Interviewer: The target is an acylphosphatase from Bacillota, with this sequence: MKRYYILFEGRVQQVGFRSFVAMIAIRHQLTGTVQNLDNGMVACYLQGKQENINHTLDIILKGNQFIHVTNYRLKEVPFQKQEHKFVILY

The starting minibinder is: NNEDEKYELSDKEVRKLVKDIVDDINNLMAAGFKPIHKARKVDGKIELTISMIEGKGVIILLKDMTERSFRKVKKLFKEEGLDVEEVN

Backbone model:
Amino acid sequence: MKRYYILFEGRVQQVGFRSFVAMIAIRHQLTGTVQNLDNGMVACYLQGKQENINHTLDIILKGNQFIHVTNYRLKEVPFQKQEHKFVILY
Amino acid sequence: NNEDEKYELSDKEVRKLVKDIVDDINNLMAAGFKPIHKARKVDGKIELTISMIEGKGVIILLKDMTERSFRKVKKLFKEEGLDVEEVN
């Protein structure tokens, strides 16, 4: 079980990115958060099995017709054993 | 400036916030999730939780709203067919 903090850059706001991330994450048994930042980036925590995190990231990075990730940064962070849900933060 | 309203959203800010949330709700509903709404007071502010459920759920969370901002949000949600009840 791992936890990552991820910053996404690109066409990632006002294009359905938060709901896209949330749907993929919950379907891969991940917990975490996703939140738009004032600087145009999207901040994300993904927590769960490493292989499920990798699959979720692969799908996110492929994007869709509207969602285009041009750059991202990823950092492993301490596991949060009390985190049991995926949350979109506003 | 009168930024005790840094906790208070303007009408324009509320409309933008509600539009963003409704867009996410609609995307999740199109994917088969169903909304369950709950509002409660936390430290004198309103916390709105929208649980989007399809088996396991995605949580939409608004924190730290004034009662005035929440009334604006609730009115706009009702226009979109989302009745939010206060709990407390």

Designer: Nothing here is measured in a lab; every structure and outcome is a computer prediction.

Interviewer: What do the binder mutations D24N/L61I do?

Designer: D24, on helix 2, forms a salt bridge with target R18, contacts S19 and hydrogen-bonds to Y90. L61, on strand 3, makes backbone hydrogen bonds with target I88 and Y90 and touches L89. The pair is expected to hurt. I61 keeps those backbone bonds and touches V87 instead, while N24 retains only the Y90 bond. Losing the charge probably matters, though neither mutation is isolated.

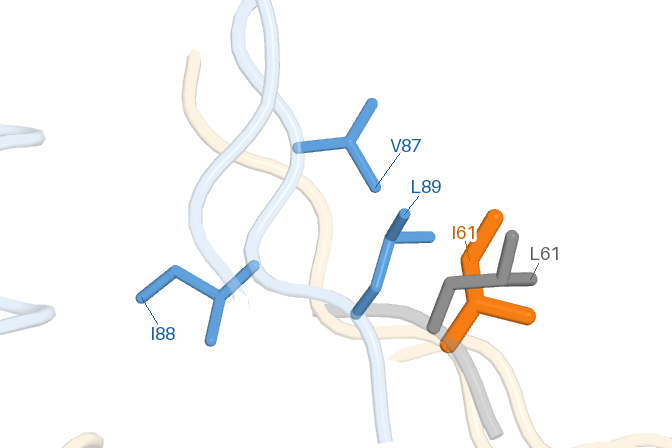
L61I beside target V87, I88 and L89, with the old side chain gray, the new orange and target residues blue. Dashes in these pictures mark polar contacts in a single prediction; some don't hold up in repeat predictions, and the text doesn't count them.

Interviewer: What about G57L?

Designer: This strand 3 glycine only grazes target I26 and F86. Predicted binding matches the baseline, the best design so far, which is still the starting one. Leucine gains no real contact.

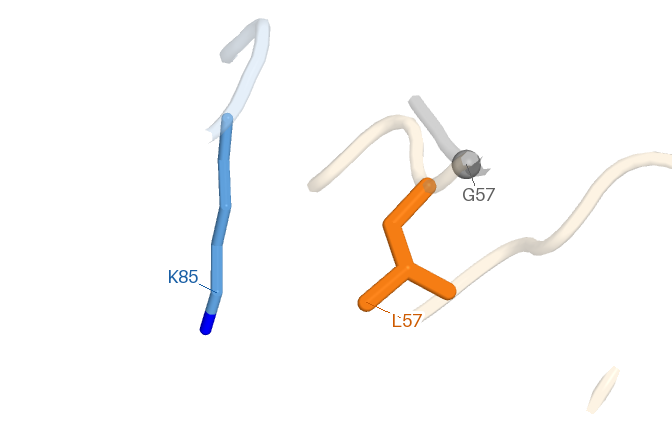
G57L near target K85.

Interviewer: And I21Y?

Designer: I21, on helix 2, rests against target Y90. The variant is predicted to bind far worse, with no reliable placement on the target. Tyrosine may be too bulky here.

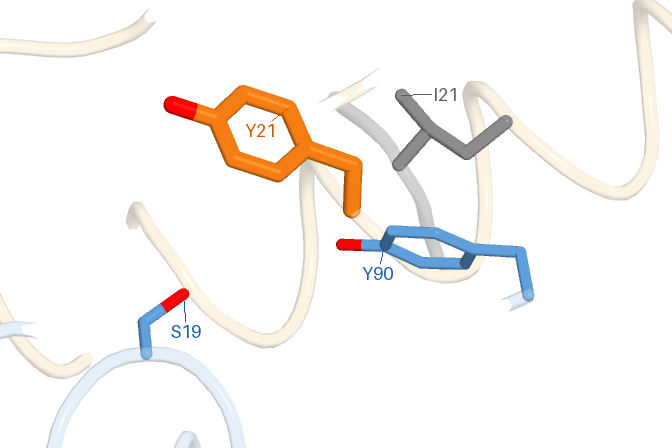
I21Y with target S19 and Y90.

Interviewer: How does I60L/L61V fare?

Designer: I60 lies against target I88 and Y90, and L61 pairs with their backbone. Little change is expected. L60 keeps the same partners, while V61 touches V87 and bonds only to I88.

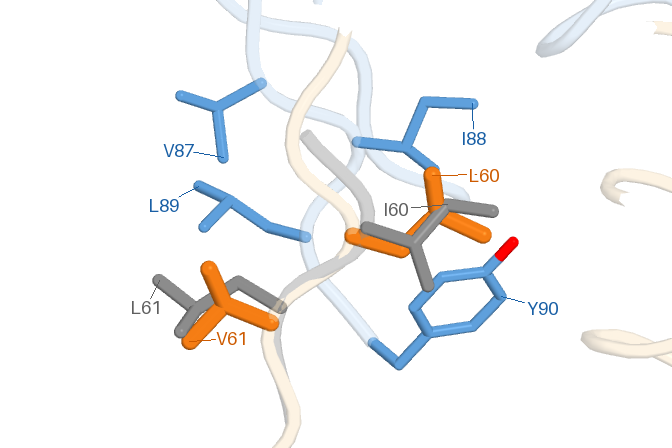
I60L/L61V along target V87, I88, L89 and Y90.

Interviewer: And N27G/L61R?

Designer: Binder N27, on helix 2, hydrogen-bonds to target S19, and L61 makes the strand pairing. The prediction is about level. Glycine gives up the S19 bond, while arginine keeps leucine's contacts. Backbone pairing can accommodate many side chains, which may explain the tolerance at 61.

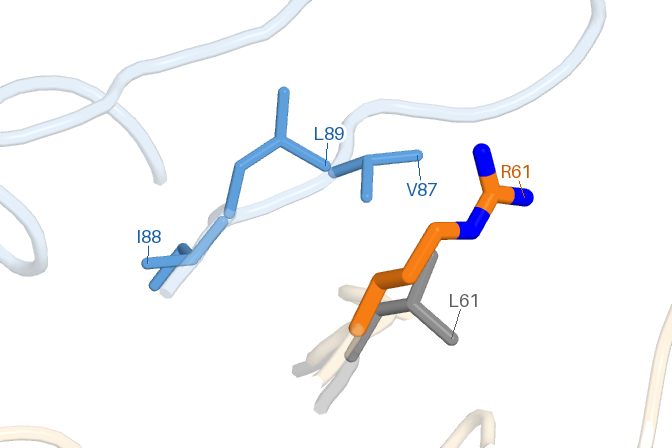
L61R beside target V87, I88 and L89.

Interviewer: What happens with L62E?

Designer: L62, on strand 3, leans on target Y90. The mutation is expected to help greatly and becomes the baseline. E62 touches V87 and L89 and takes over the backbone bonds to I88 and Y90. Binder D20 gains a salt bridge with target R18, while binder I59 leaves K85 and F86 and meets A22. The strand apparently slides by one residue, perhaps because glutamate favors a more exposed position than leucine.

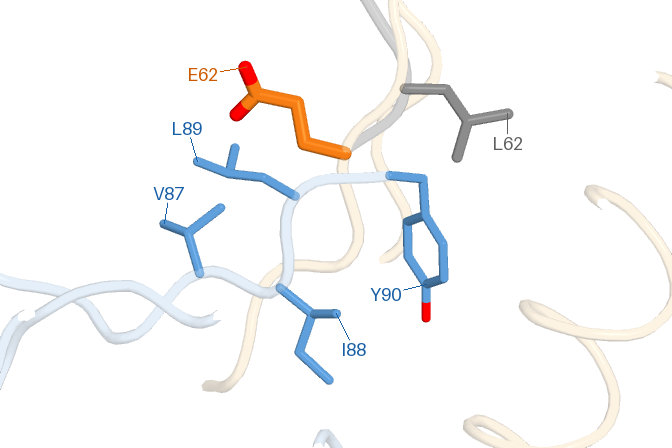
L62E with target V87, I88, L89 and Y90.

Interviewer: What about E54A/G57K?

Designer: E54, on strand 2, forms a salt bridge with target R27, and G57 skims target I26. This variant is predicted to bind better, so both mutations carry forward. The bridge disappears, as do contacts from binder A31 and F33, but lysine's long chain lies against I26, and binder L28 and I59 reach target M23. Better nonpolar packing may outweigh the losses, though neither mutation can be credited alone.

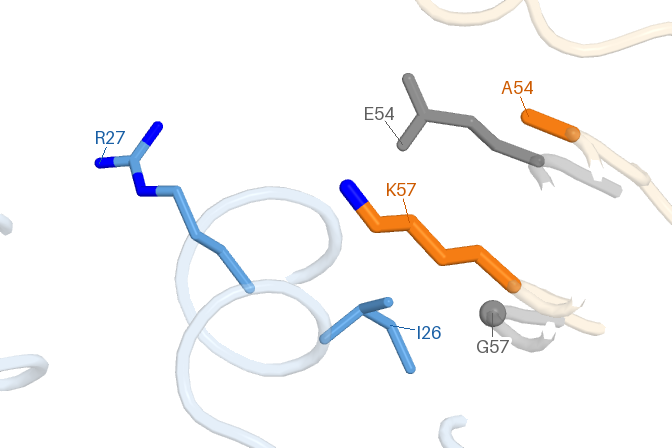
E54A/G57K near target I26 and R27.

Interviewer: And H37G?

Designer: H37, on strand 1, has no lasting contact with the target. The change is expected to help and joins the baseline. Glycine makes no steady contact either, so the interface doesn't explain the gain.

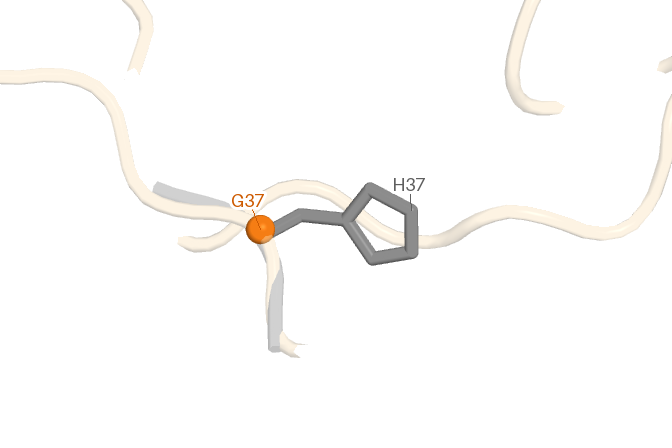
H37G, with no target residue close enough to draw.

Interviewer: How about D24L/L28T?

Designer: D24 holds target R18 and Y90, while L28, also on helix 2, covers S19 and M23. Binding is predicted to be far worse, and the pose becomes uncertain. Leucine cannot form a salt bridge and threonine offers less nonpolar surface; either could contribute.

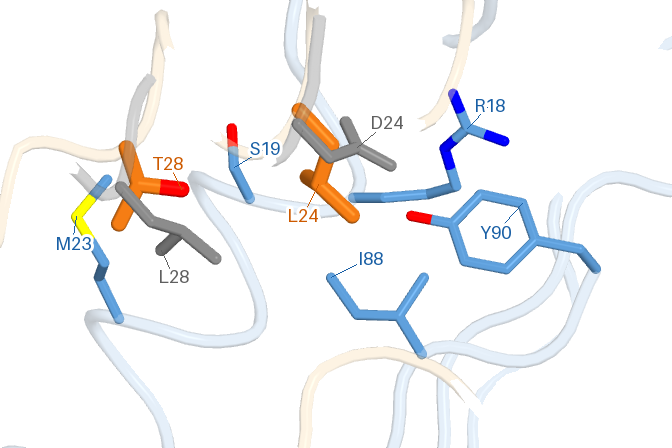
D24L/L28T laid onto the baseline pose, with target R18, S19, M23, I88 and Y90.

Interviewer: What does I21M do?

Designer: I21 still sits against target Y90. Methionine is predicted to bind about as well and keeps that contact, probably because it is flexible, nonpolar and similar in size.

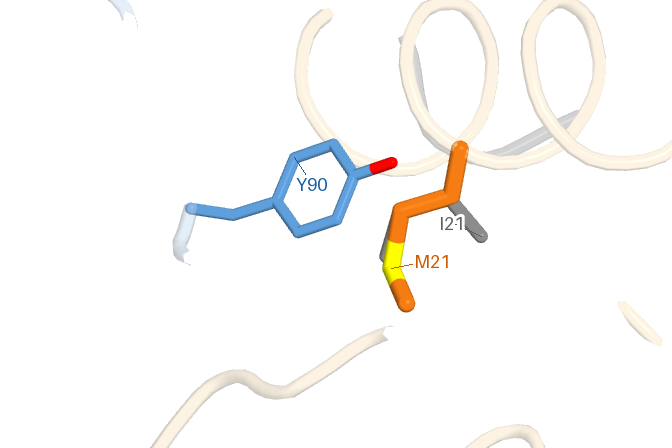
I21M beside target Y90.

Interviewer: And I21V/N27S?

Designer: These residues meet target Y90 and S19, respectively. The pair is expected to hurt badly, leaving no dependable pose. Shorter side chains may fall short of both partners, but their effects can't be separated.

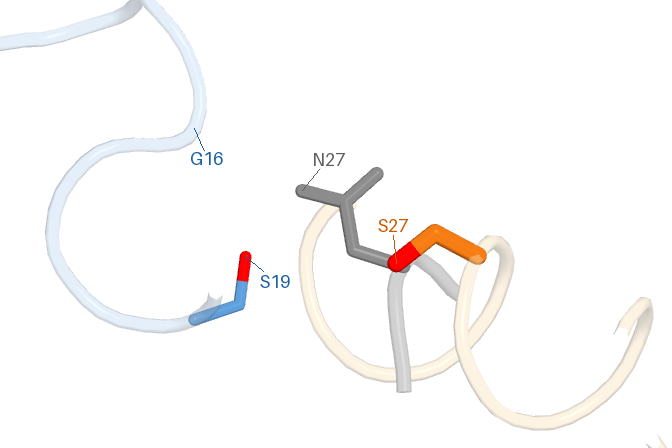
N27S laid onto the baseline pose, with target G16 and S19.

Interviewer: What about D24F/K63L?

Designer: D24 engages target R18 and Y90. K63, on strand 3, lies against Y90 and hydrogen-bonds to its backbone. The variant is predicted to bind much worse, with no trustworthy arrangement. Neither new side chain can make those polar bonds, a plausible cause.

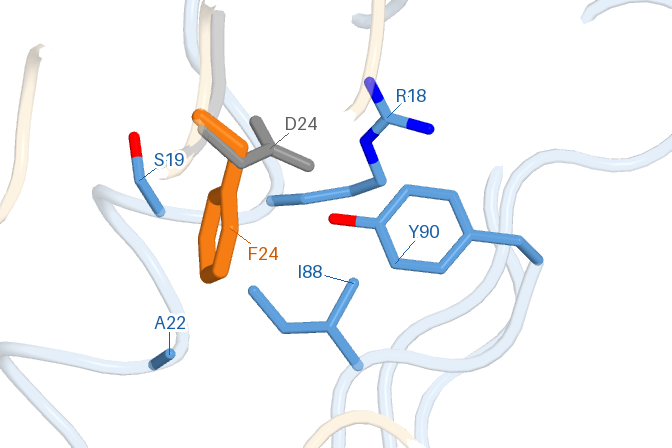
D24F laid onto the baseline pose, with target R18, S19, A22, I88 and Y90.

Interviewer: And F33D?

Designer: F33, in a binder loop, only brushes target M23. The mutation is expected to hurt. Aspartate makes no steady contact, and D24 loses its packing against target R18. A charge may be unwelcome near this nonpolar patch, or the ring may support the binder's fold.

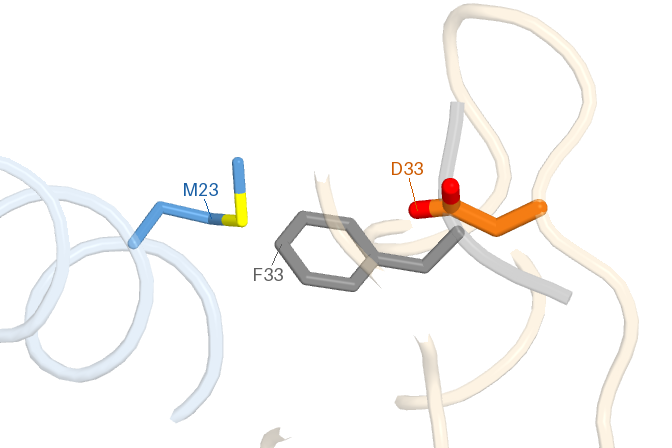
F33D near target M23.

Interviewer: How does L28F compare?

Designer: L28 covers target S19 and M23. Predicted binding is essentially unchanged. The ring also reaches A22 and I88, but binder I59 loses I88 and D24 packs less against R18, so gains and losses may cancel.

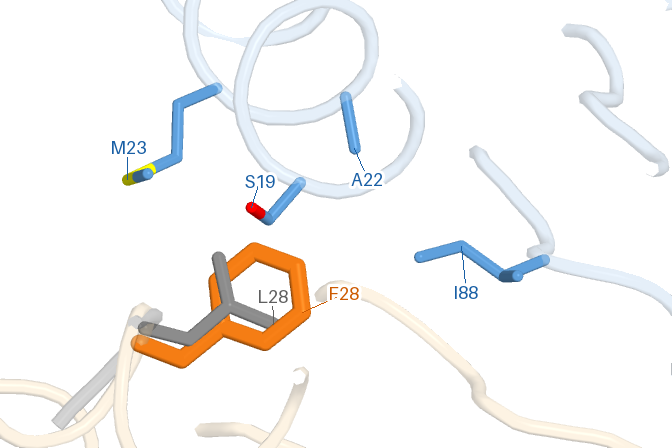
L28F among target S19, A22, M23 and I88.

Interviewer: What about D24Q?

Designer: Aspartate here pairs with target R18 and bonds to Y90. Glutamine is expected to hurt severely, and no convincing pose emerges. This isolates position 24: a longer, neutral side chain fails to substitute, suggesting that charge and perhaps length matter.

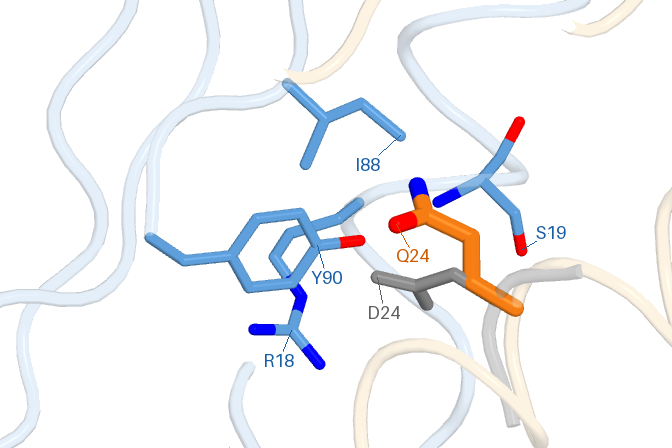
D24Q laid onto the baseline pose, with target R18, S19, I88 and Y90.

Interviewer: And A31V?

Designer: A31, on helix 2, scarcely reaches target M23. No real difference is predicted. Valine does settle against M23, but that extra contact seems to add little.

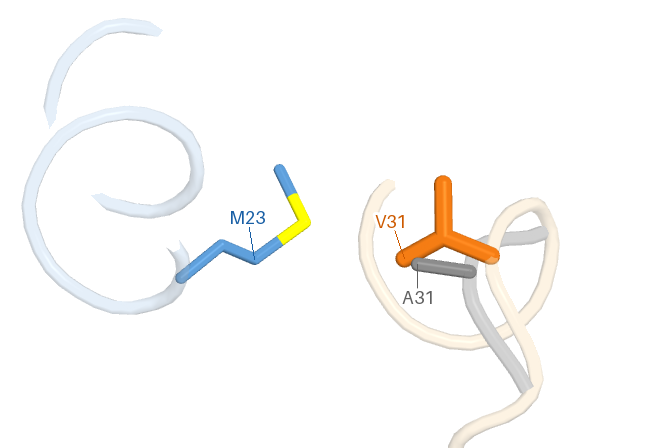
A31V beside target M23.

Interviewer: What happens with N27E?

Designer: Binder N27 hydrogen-bonds to target S19. The variant is predicted to bind worse. Glutamate loses that bond, and D24's packing against target R18 goes too. Since glycine was tolerated in an earlier pair, the added charge or length may matter more than the missing bond.

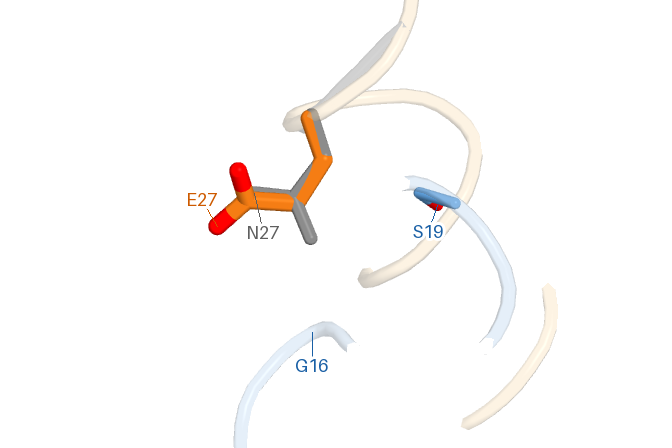
N27E near target G16 and S19.

Interviewer: Which design comes out best?

Designer: The one carrying H37G/E54A/G57K/L62E, predicted to bind far better than the start, with a confidently modelled interface: NNEDEKYELSDKEVRKLVKDIVDDINNLMAAGFKPIGKARKVDGKIELTISMIAGKKVIILEKDMTERSFRKVKKLFKEEGLDVEEVN

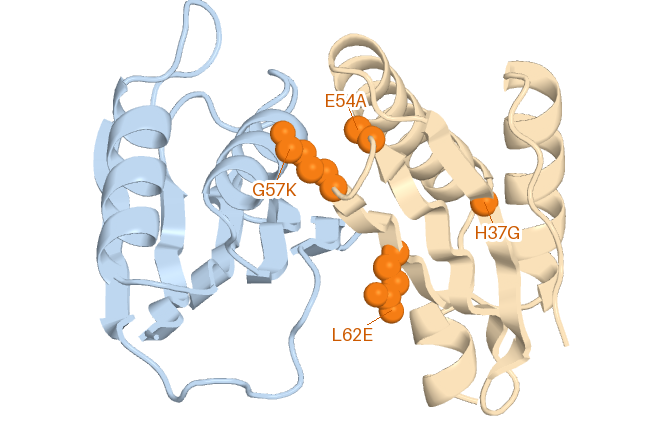
The final complex, with the target pale blue, the binder pale orange and side chains that differ from the start as orange spheres.

Interviewer: So what does this target want from a binder?

Designer: The predictions favor a strand that pairs with the backbone of target F86, I88 and Y90, here through binder I60 and E62. Glutamate at 62 gives the largest gain, apparently by resetting that pairing.

Alongside it, they favor a helix with aspartate at 24 to meet target R18 and Y90; every variant replacing it is predicted to bind worse. Y90 is also surrounded by binder L17, D20, L61, K63 and a medium-sized nonpolar residue at 21, isoleucine or methionine. The target's A22, M23 and I26 patch suits nonpolar surface, supplied by I59, leucine or phenylalanine at 28, and the chain of K57. Asparagine at 27 suits target S19, and glycine at 37 is favored for unclear reasons.

They argue against tyrosine at 21, shortening 21 and 27 together, and acidic residues at 27 or 33. Extra contact alone, as at 28 or 31, brings no predicted gain.